Designing a nanobody against ribosomal protein bL9

A binding site built from β-strands poses a mixed chemical problem. Exposed backbone groups need precisely placed hydrogen-bond partners, while neighbouring hydrophobic side chains must be covered without stranding nearby charges. Here the site lay on bL9, a protein of the bacterial large ribosomal subunit, and the binder was a nanobody. All structures were modelled, so every binding effect is a prediction, not a measurement.

Target sequence: MKVILCENVPNLGEMGSTVKVAEGYARNYLLPRKMAVPAESDSAKQIEHEMRIIKRREEKHRAEMTELAKKIEALTIEFTMRAGEEDKLFGSVTAAQIAEGLAEKGYQVDRKNIHIEEPIRTLGIFTVPAKLAKGVEANIKVWVKKLEEEATE

Starting nanobody: QVQLQESGGGTVQPGGSLKLSCSAAPELTFSTRILGWFRQAPGQEREFVAGIFKSDDSTYYADSVKGRFTISRDNAMNAVYLQMNSVKAEDTAVYYCAADSRSSMILSHRYWAYWGQGTQVTVSS

Predicted structure:
Amino acid sequence: MKVILCENVPNLGEMGSTVKVAEGYARNYLLPRKMAVPAESDSAKQIEHEMRIIKRREEKHRAEMTELAKKIEALTIEFTMRAGEEDKLFGSVTAAQIAEGLAEKGYQVDRKNIHIEEPIRTLGIFTVPAKLAKGVEANIKVWVKKLEEEATE
Amino acid sequence: QVQLQESGGGTVQPGGSLKLSCSAAPELTFSTRILGWFRQAPGQEREFVAGIFKSDDSTYYADSVKGRFTISRDNAMNAVYLQMNSVKAEDTAVYYCAADSRSSMILSHRYWAYWGQGTQVTVSS
Repeated sequence: MKVILCENVPNLGEMGSTVKVAEGYARNYLLPRKMAVPAESDSAKQIEHEMRIIKRREEKHRAEMTELAKKIEALTIEFTMRAGEEDKLFGSVTAAQIAEGLAEKGYQVDRKNIHIEEPIRTLGIFTVPAKLAKGVEANIKVWVKKLEEEATE
Repeated sequence: QVQLQESGGGTVQPGGSLKLSCSAAPELTFSTRILGWFRQAPGQEREFVAGIFKSDDSTYYADSVKGRFTISRDNAMNAVYLQMNSVKAEDTAVYYCAADSRSSMILSHRYWAYWGQGTQVTVSS
């Protein structure tokens, strides 16, 4: 029996896919739980329409995020921090601080999508990936500069 | 064992220009590495001058040289350059070429894996 899945079903398929299953499995499990509909039904046509709309919205969002990524990659987010011996910071630059720096430039990126692989604990220019959407990342340039104190007598 | 080779050093008058070059054998591929120029004046620590990233060729400069020096690379020639314009007496130093495989550019010289022997630049009237 051919059915169209209404949700992702482990070991069977993804939402919107057409799969061939045993009639008993469809009639006693998938159909009653609304996990699938018969492939040649009016409900199947509605699901295919809805999946097309969802896919189109995803593609538009991804395209918008790709353009955003280009704008973010043109930036350098600067931090001026105190550094000790060998240009080592007394702390580190965090994903929260990077997100705040982006927000000051007008860009909203959730800190949980900013991935610092190794702690930023030295002066330098660091490349930090941020996930903006499925398949879209921006490599943020983060420049950690030394805080220069005023000259004293 | 030195793996990078600088050239183009010499004496130049204040306000003048000089172009430094650095290359390496093909086994040390510049296109997959960050590249940088450092300098060391007598009695000073080796300091960062300019750097260029491997993936997008973005460039970064020490504040003391920004607007006057330009770093560039030629991956086909396996080379990196430093164009020094409007030079000052303070630019007098031994200039070193450096390369590293990191994706981030740490300014401390001790984090860079490959170095040349240096080339002297002297700014004098």

Numbering is sequential along each chain and follows no antibody scheme. In the starting model, binder CDR3 ran along target L123 to T127, making backbone hydrogen bonds. In CDR2, binder F53 and Y60 lay against target I125, and binder D56 formed a salt bridge with target K141. Each variant carried replacements in the binder and was compared with the reference, the best design up to that point.

Variant 1. Change: F53→W + Y60→H + I106→T. Predicted verdict: strongly destabilizing for binding. In the reference, binder F53 rested on target I125 and K141, and binder I106 on target F126. Binder Y60 hydrogen-bonded to target T76 and covered target I125 and W143. The variant could not be placed reliably, so disrupted packing was only an inference.

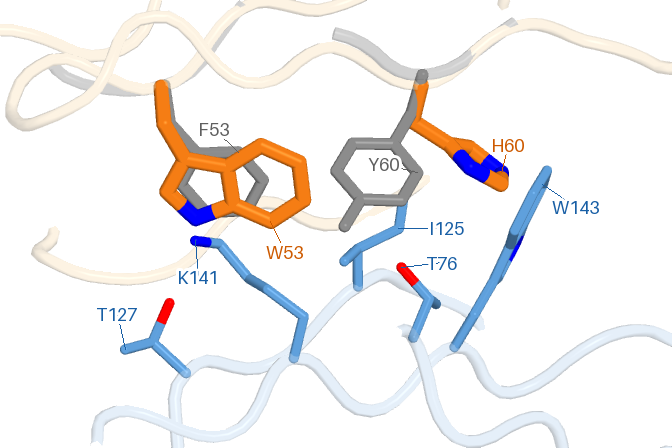
F53→W and Y60→H overlaid on the reference pose near target I125, K141 and W143, with old side chains gray, new ones orange and target residues blue. In every panel, a dashed line is a polar contact in that particular model; the text follows the consensus of the predictions, so the two can differ.

Variant 2. On this prediction, F53→Q + L107→Y + S108→E made binding much weaker. Binder L107 had paired backbones with target L123 and nestled against target L123 and G124, while binder S108 had grazed target E86 and D87. No dependable complex emerged. Losing an aromatic ring, enlarging the leucine or bringing an acid near two others could each have contributed.

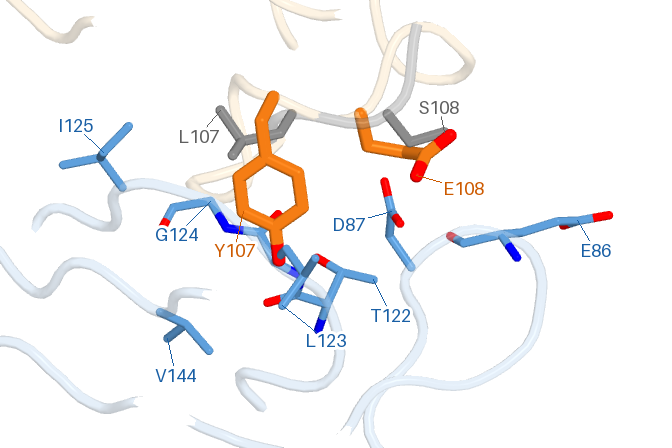
L107→Y and S108→E overlaid on the reference pose near target E86, D87, L123 and G124.

Variant 3. Applied to this binder, F30→S + S104→N was predicted to benefit binding. Binder position 30, in CDR1, had no consistent target contact before or after. Binder N104, like the serine, leaned on target F126 and hydrogen-bonded to the backbone of target T127, while binder S103 lost its bond to that threonine. These contacts did not explain the gain. Both replacements entered the reference.

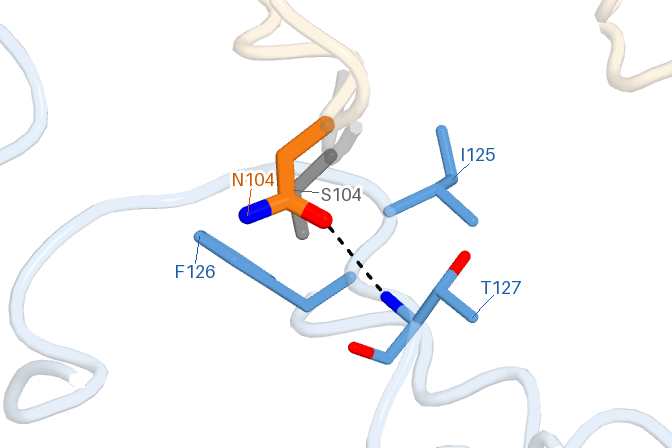
S104→N beside target I125, F126 and T127.

Variant 4. S55→A + S103→T + S108→N was, by computation, a probable improvement. Binder position 55 still lacked a consistent contact, and position 103 still only brushed target T127. Whereas binder S108 had skimmed target D87, N108 hydrogen-bonded to it and to the backbone of target E86. The longer, neutral amide plausibly reached this acidic patch better, although its effect was not isolated. All three replacements were carried forward.

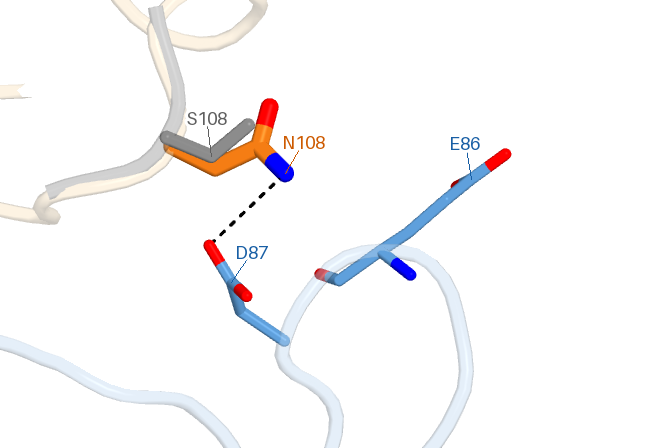
S108→N beside target E86 and D87.

Variant 5. Engineered into the reference, F53→V + L107→P + N108→R greatly loosened predicted binding. No reliable arrangement was found. Proline lacks an amide hydrogen and restricts the backbone, so it may have spoiled the pairing with target L123. The variant also gave up the ring that lay on target I125 and the amide that bonded to target E86 and D87.

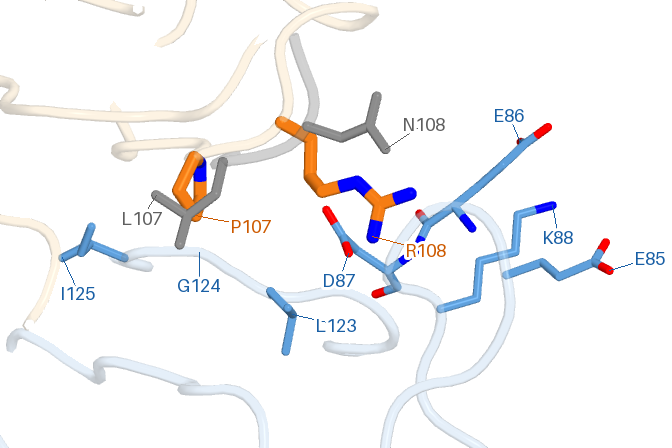
L107→P and N108→R overlaid on the reference pose near target E86, D87, L123 and G124.

Variant 6. Change: F53→Y + M105→A + L107→V. Predicted verdict: severely destabilizing for binding. Binder M105 had met target I125 through both backbone and side chain. Alanine and valine could in principle keep the backbone bonds but offered less nonpolar surface. With the variant's placement uncertain, that loss could not be separated from the hydroxyl added at binder position 53.

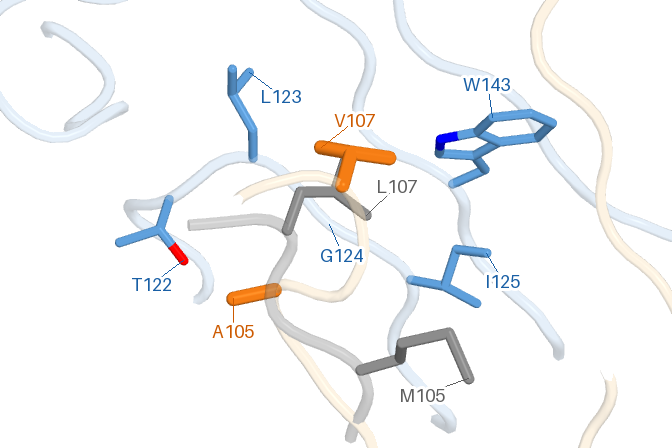
L107→V and M105→A near target L123, G124 and I125.

Variant 7. As modelled, F53→Y + Y60→R + I106→M made binding far weaker. In the reference, binder Y60 lay against target T76, I125, K141 and W143, and binder I106 against target T122 and F126. The new contacts were unresolved, but exchanging a ring for a positive charge near target K141 was one plausible liability.

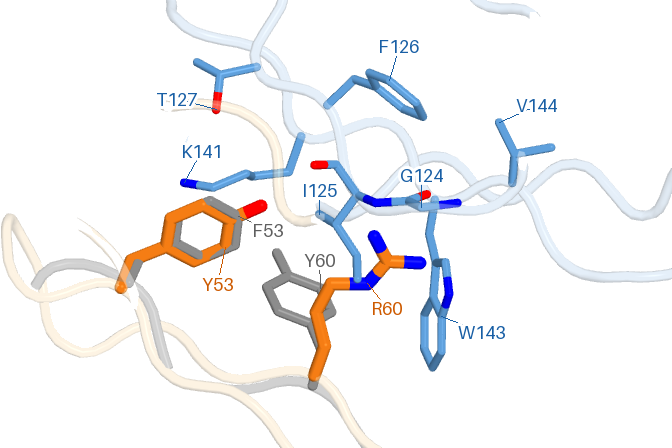
Y60→R and F53→Y overlaid on the reference pose near target I125, K141 and W143.

Variant 8. Applied to the reference, F53→I + S58→N + N108→D was predicted to be highly detrimental to binding. Binder S58 had only grazed target K141, whereas binder N108 had bonded to target E86 and D87. Aspartate resembles asparagine in shape but trades its hydrogen-bond donor for a negative charge. Repulsion and the loss of the F53 ring were both possible causes, with no trustworthy complex to distinguish them.

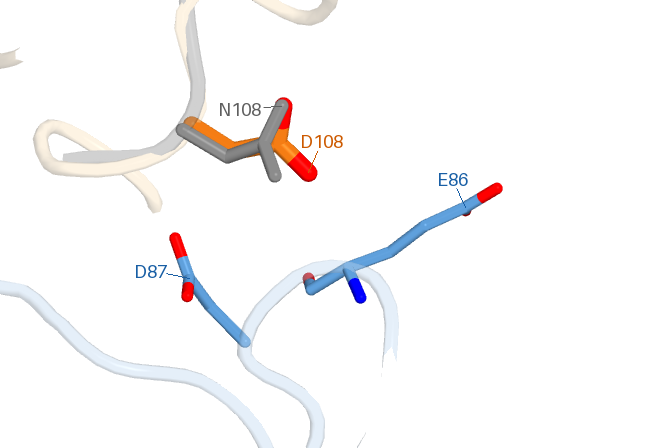
N108→D overlaid on the reference pose beside target E86 and D87.

Variant 9. S58→A + M105→I was a probable improvement in modelled binding. Binder A58 remained marginal to target K141, and binder I105 kept the backbone bond and packing with target I125. Binder N108 lost its bond to target D87, so the contacts offered no clear explanation. Isoleucine is β-branched and favors extended backbones, which may have suited the strand pairing. This variant became the reference.

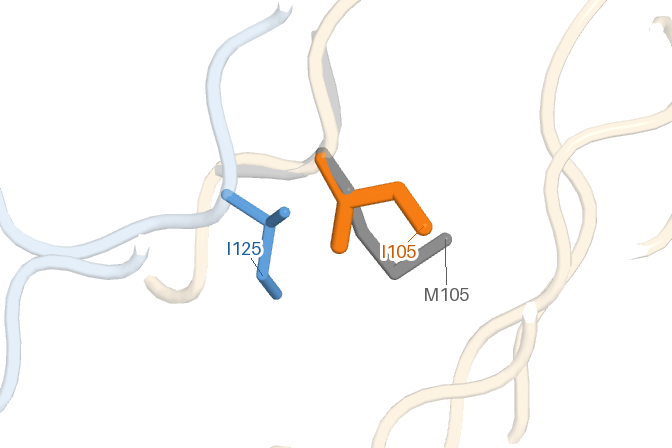
M105→I beside target I125.

Variant 10. Built into the reference, F53→W + N104→G + N108→F sharply loosened predicted binding. Glycine removed the side chain that had rested on target F126, phenylalanine could not reproduce the amide's hydrogen bond to target E86, and tryptophan added bulk near target I125. Any of these might have accounted for the lack of a well-defined complex.

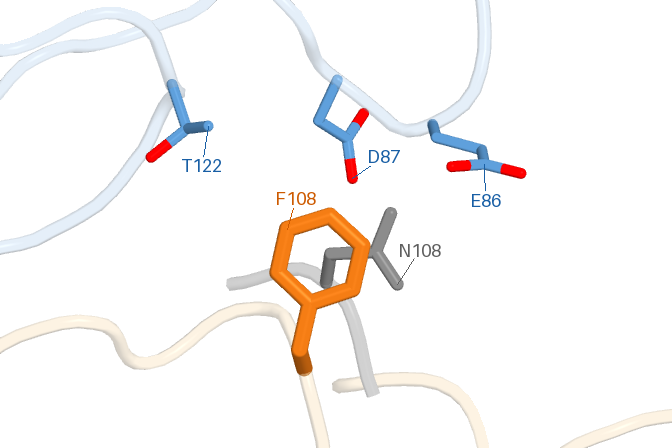
N108→F near target E86, D87 and T122.

Variant 11. Change: Y60→Q + I105→P + I106→L. Predicted verdict: strongly destabilizing for binding. The model gave no credible placement. Proline may have broken the backbone pairing between binder position 105 and target I125. Meanwhile, glutamine removed the ring beside target W143, and leucine reshaped the side chain that had met target T122 and F126.

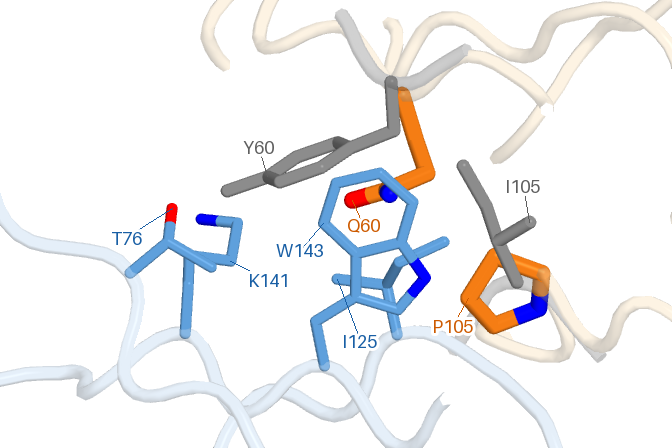
Y60→Q and I105→P overlaid on the reference pose near target T76, I125, K141 and W143.

Variant 12. On this prediction, Y60→F + I106→R + L107→G made binding much weaker. Binder F60 still covered target I125 and W143 but, lacking the hydroxyl, lost the bond to target T76. Binder R106 lay against target G124 and F126, while binder G107 lost both packing and backbone pairing with target L123. Elsewhere, binder N104 and N108 lost their hydrogen bonds, and binder D63 its salt bridge to target K145. New contacts from binder T103 to target T127 and binder R110 to target E86 suggested that CDR3 had shifted without recouping the losses.

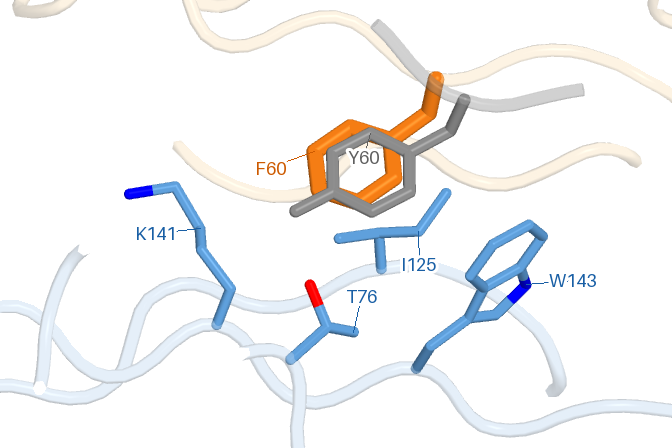
Y60→F near target T76, I125, K141 and W143.

Variant 13. Applied to this binder, F53→Y + L107→V + N108→D was predicted to harm binding severely. Each replacement looked conservative, yet together they left no reliable pose. Possible causes were an extra hydroxyl near target I125, a shorter side chain at target L123 and a negative charge beside target E86.

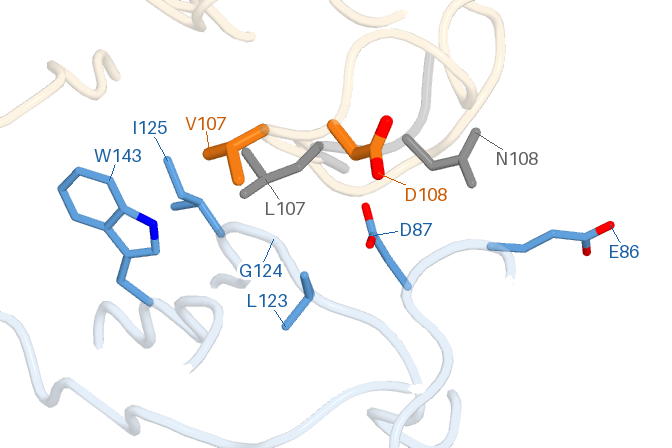
L107→V and N108→D near target E86, D87, L123 and G124.

Variant 14. F53→L + I106→T was a probable impairment of computed binding, and a large one. Leucine kept hydrophobicity near target I125 but lost the flat ring, while threonine put a smaller, polar group where isoleucine had met target T122 and F126. Poorer packing was a reasonable inference, though the new contacts were undetermined.

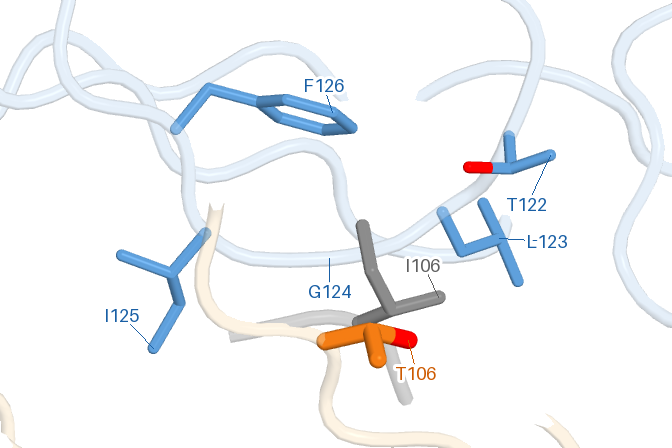
I106→T near target T122, G124 and F126.

Variant 15. Engineered into the reference, F53→Y + N104→G greatly loosened predicted binding. No convincing complex was obtained. The hydroxyl may have fitted poorly by target I125 and K141, or glycine may have made CDR3 more flexible while sacrificing contact with target F126 and T127.

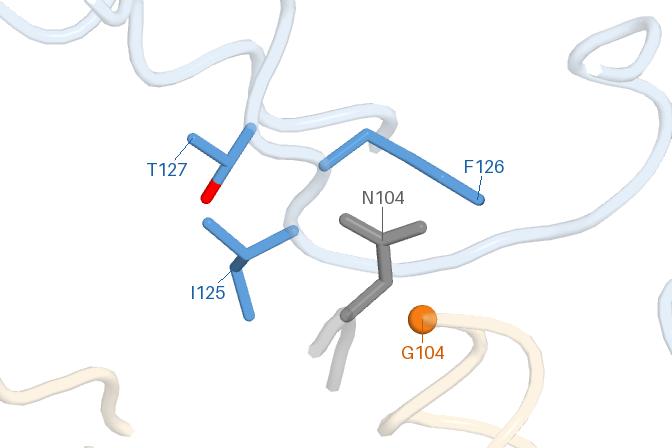
N104→G overlaid on the reference pose beside target I125, F126 and T127.

The best design was variant 9, which carried F30→S + S55→A + S58→A + S103→T + S104→N + M105→I + S108→N. It was predicted to bind far better than the starting nanobody, and its interface was modelled with confidence.

Final sequence: QVQLQESGGGTVQPGGSLKLSCSAAPELTSSTRILGWFRQAPGQEREFVAGIFKADDATYYADSVKGRFTISRDNAMNAVYLQMNSVKAEDTAVYYCAADSRTNIILNHRYWAYWGQGTQVTVSS

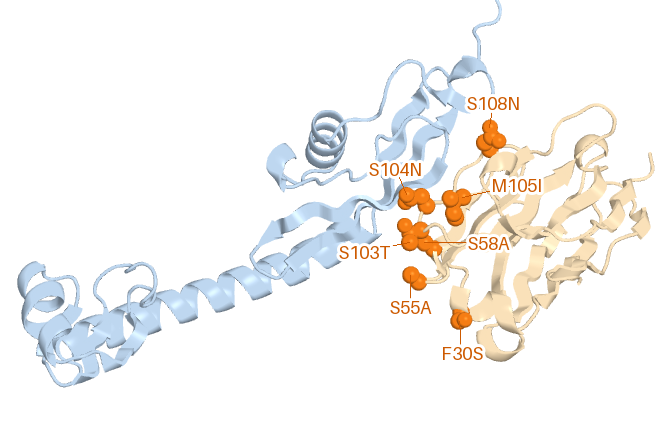
The final complex, with the target pale blue, the binder pale orange and the side chains that differ from the start as orange spheres.

Against this target, the predictions favored a CDR3 whose backbone paired with target L123 and I125, with hydrophobic side chains at binder I105, I106 and L107. Neutral amides flanked this stretch: binder N104 at target F126 and T127, and binder N108 at target E86. In CDR2 they favored keeping binder F53 and Y60 over target I125, with the tyrosine hydroxyl reaching target T76. Acidic binder D56 and D63 complemented target K141 and K145, respectively.

The predictions disfavored every combination that replaced binder F53, Y60, I106 or L107, even conservatively. They also disfavored those that put proline or glycine within binder positions 104 to 107, or a charged or bulky residue at 108. Because no replacement was tested alone, these preferences applied to combinations, and the share of each position remained an inference.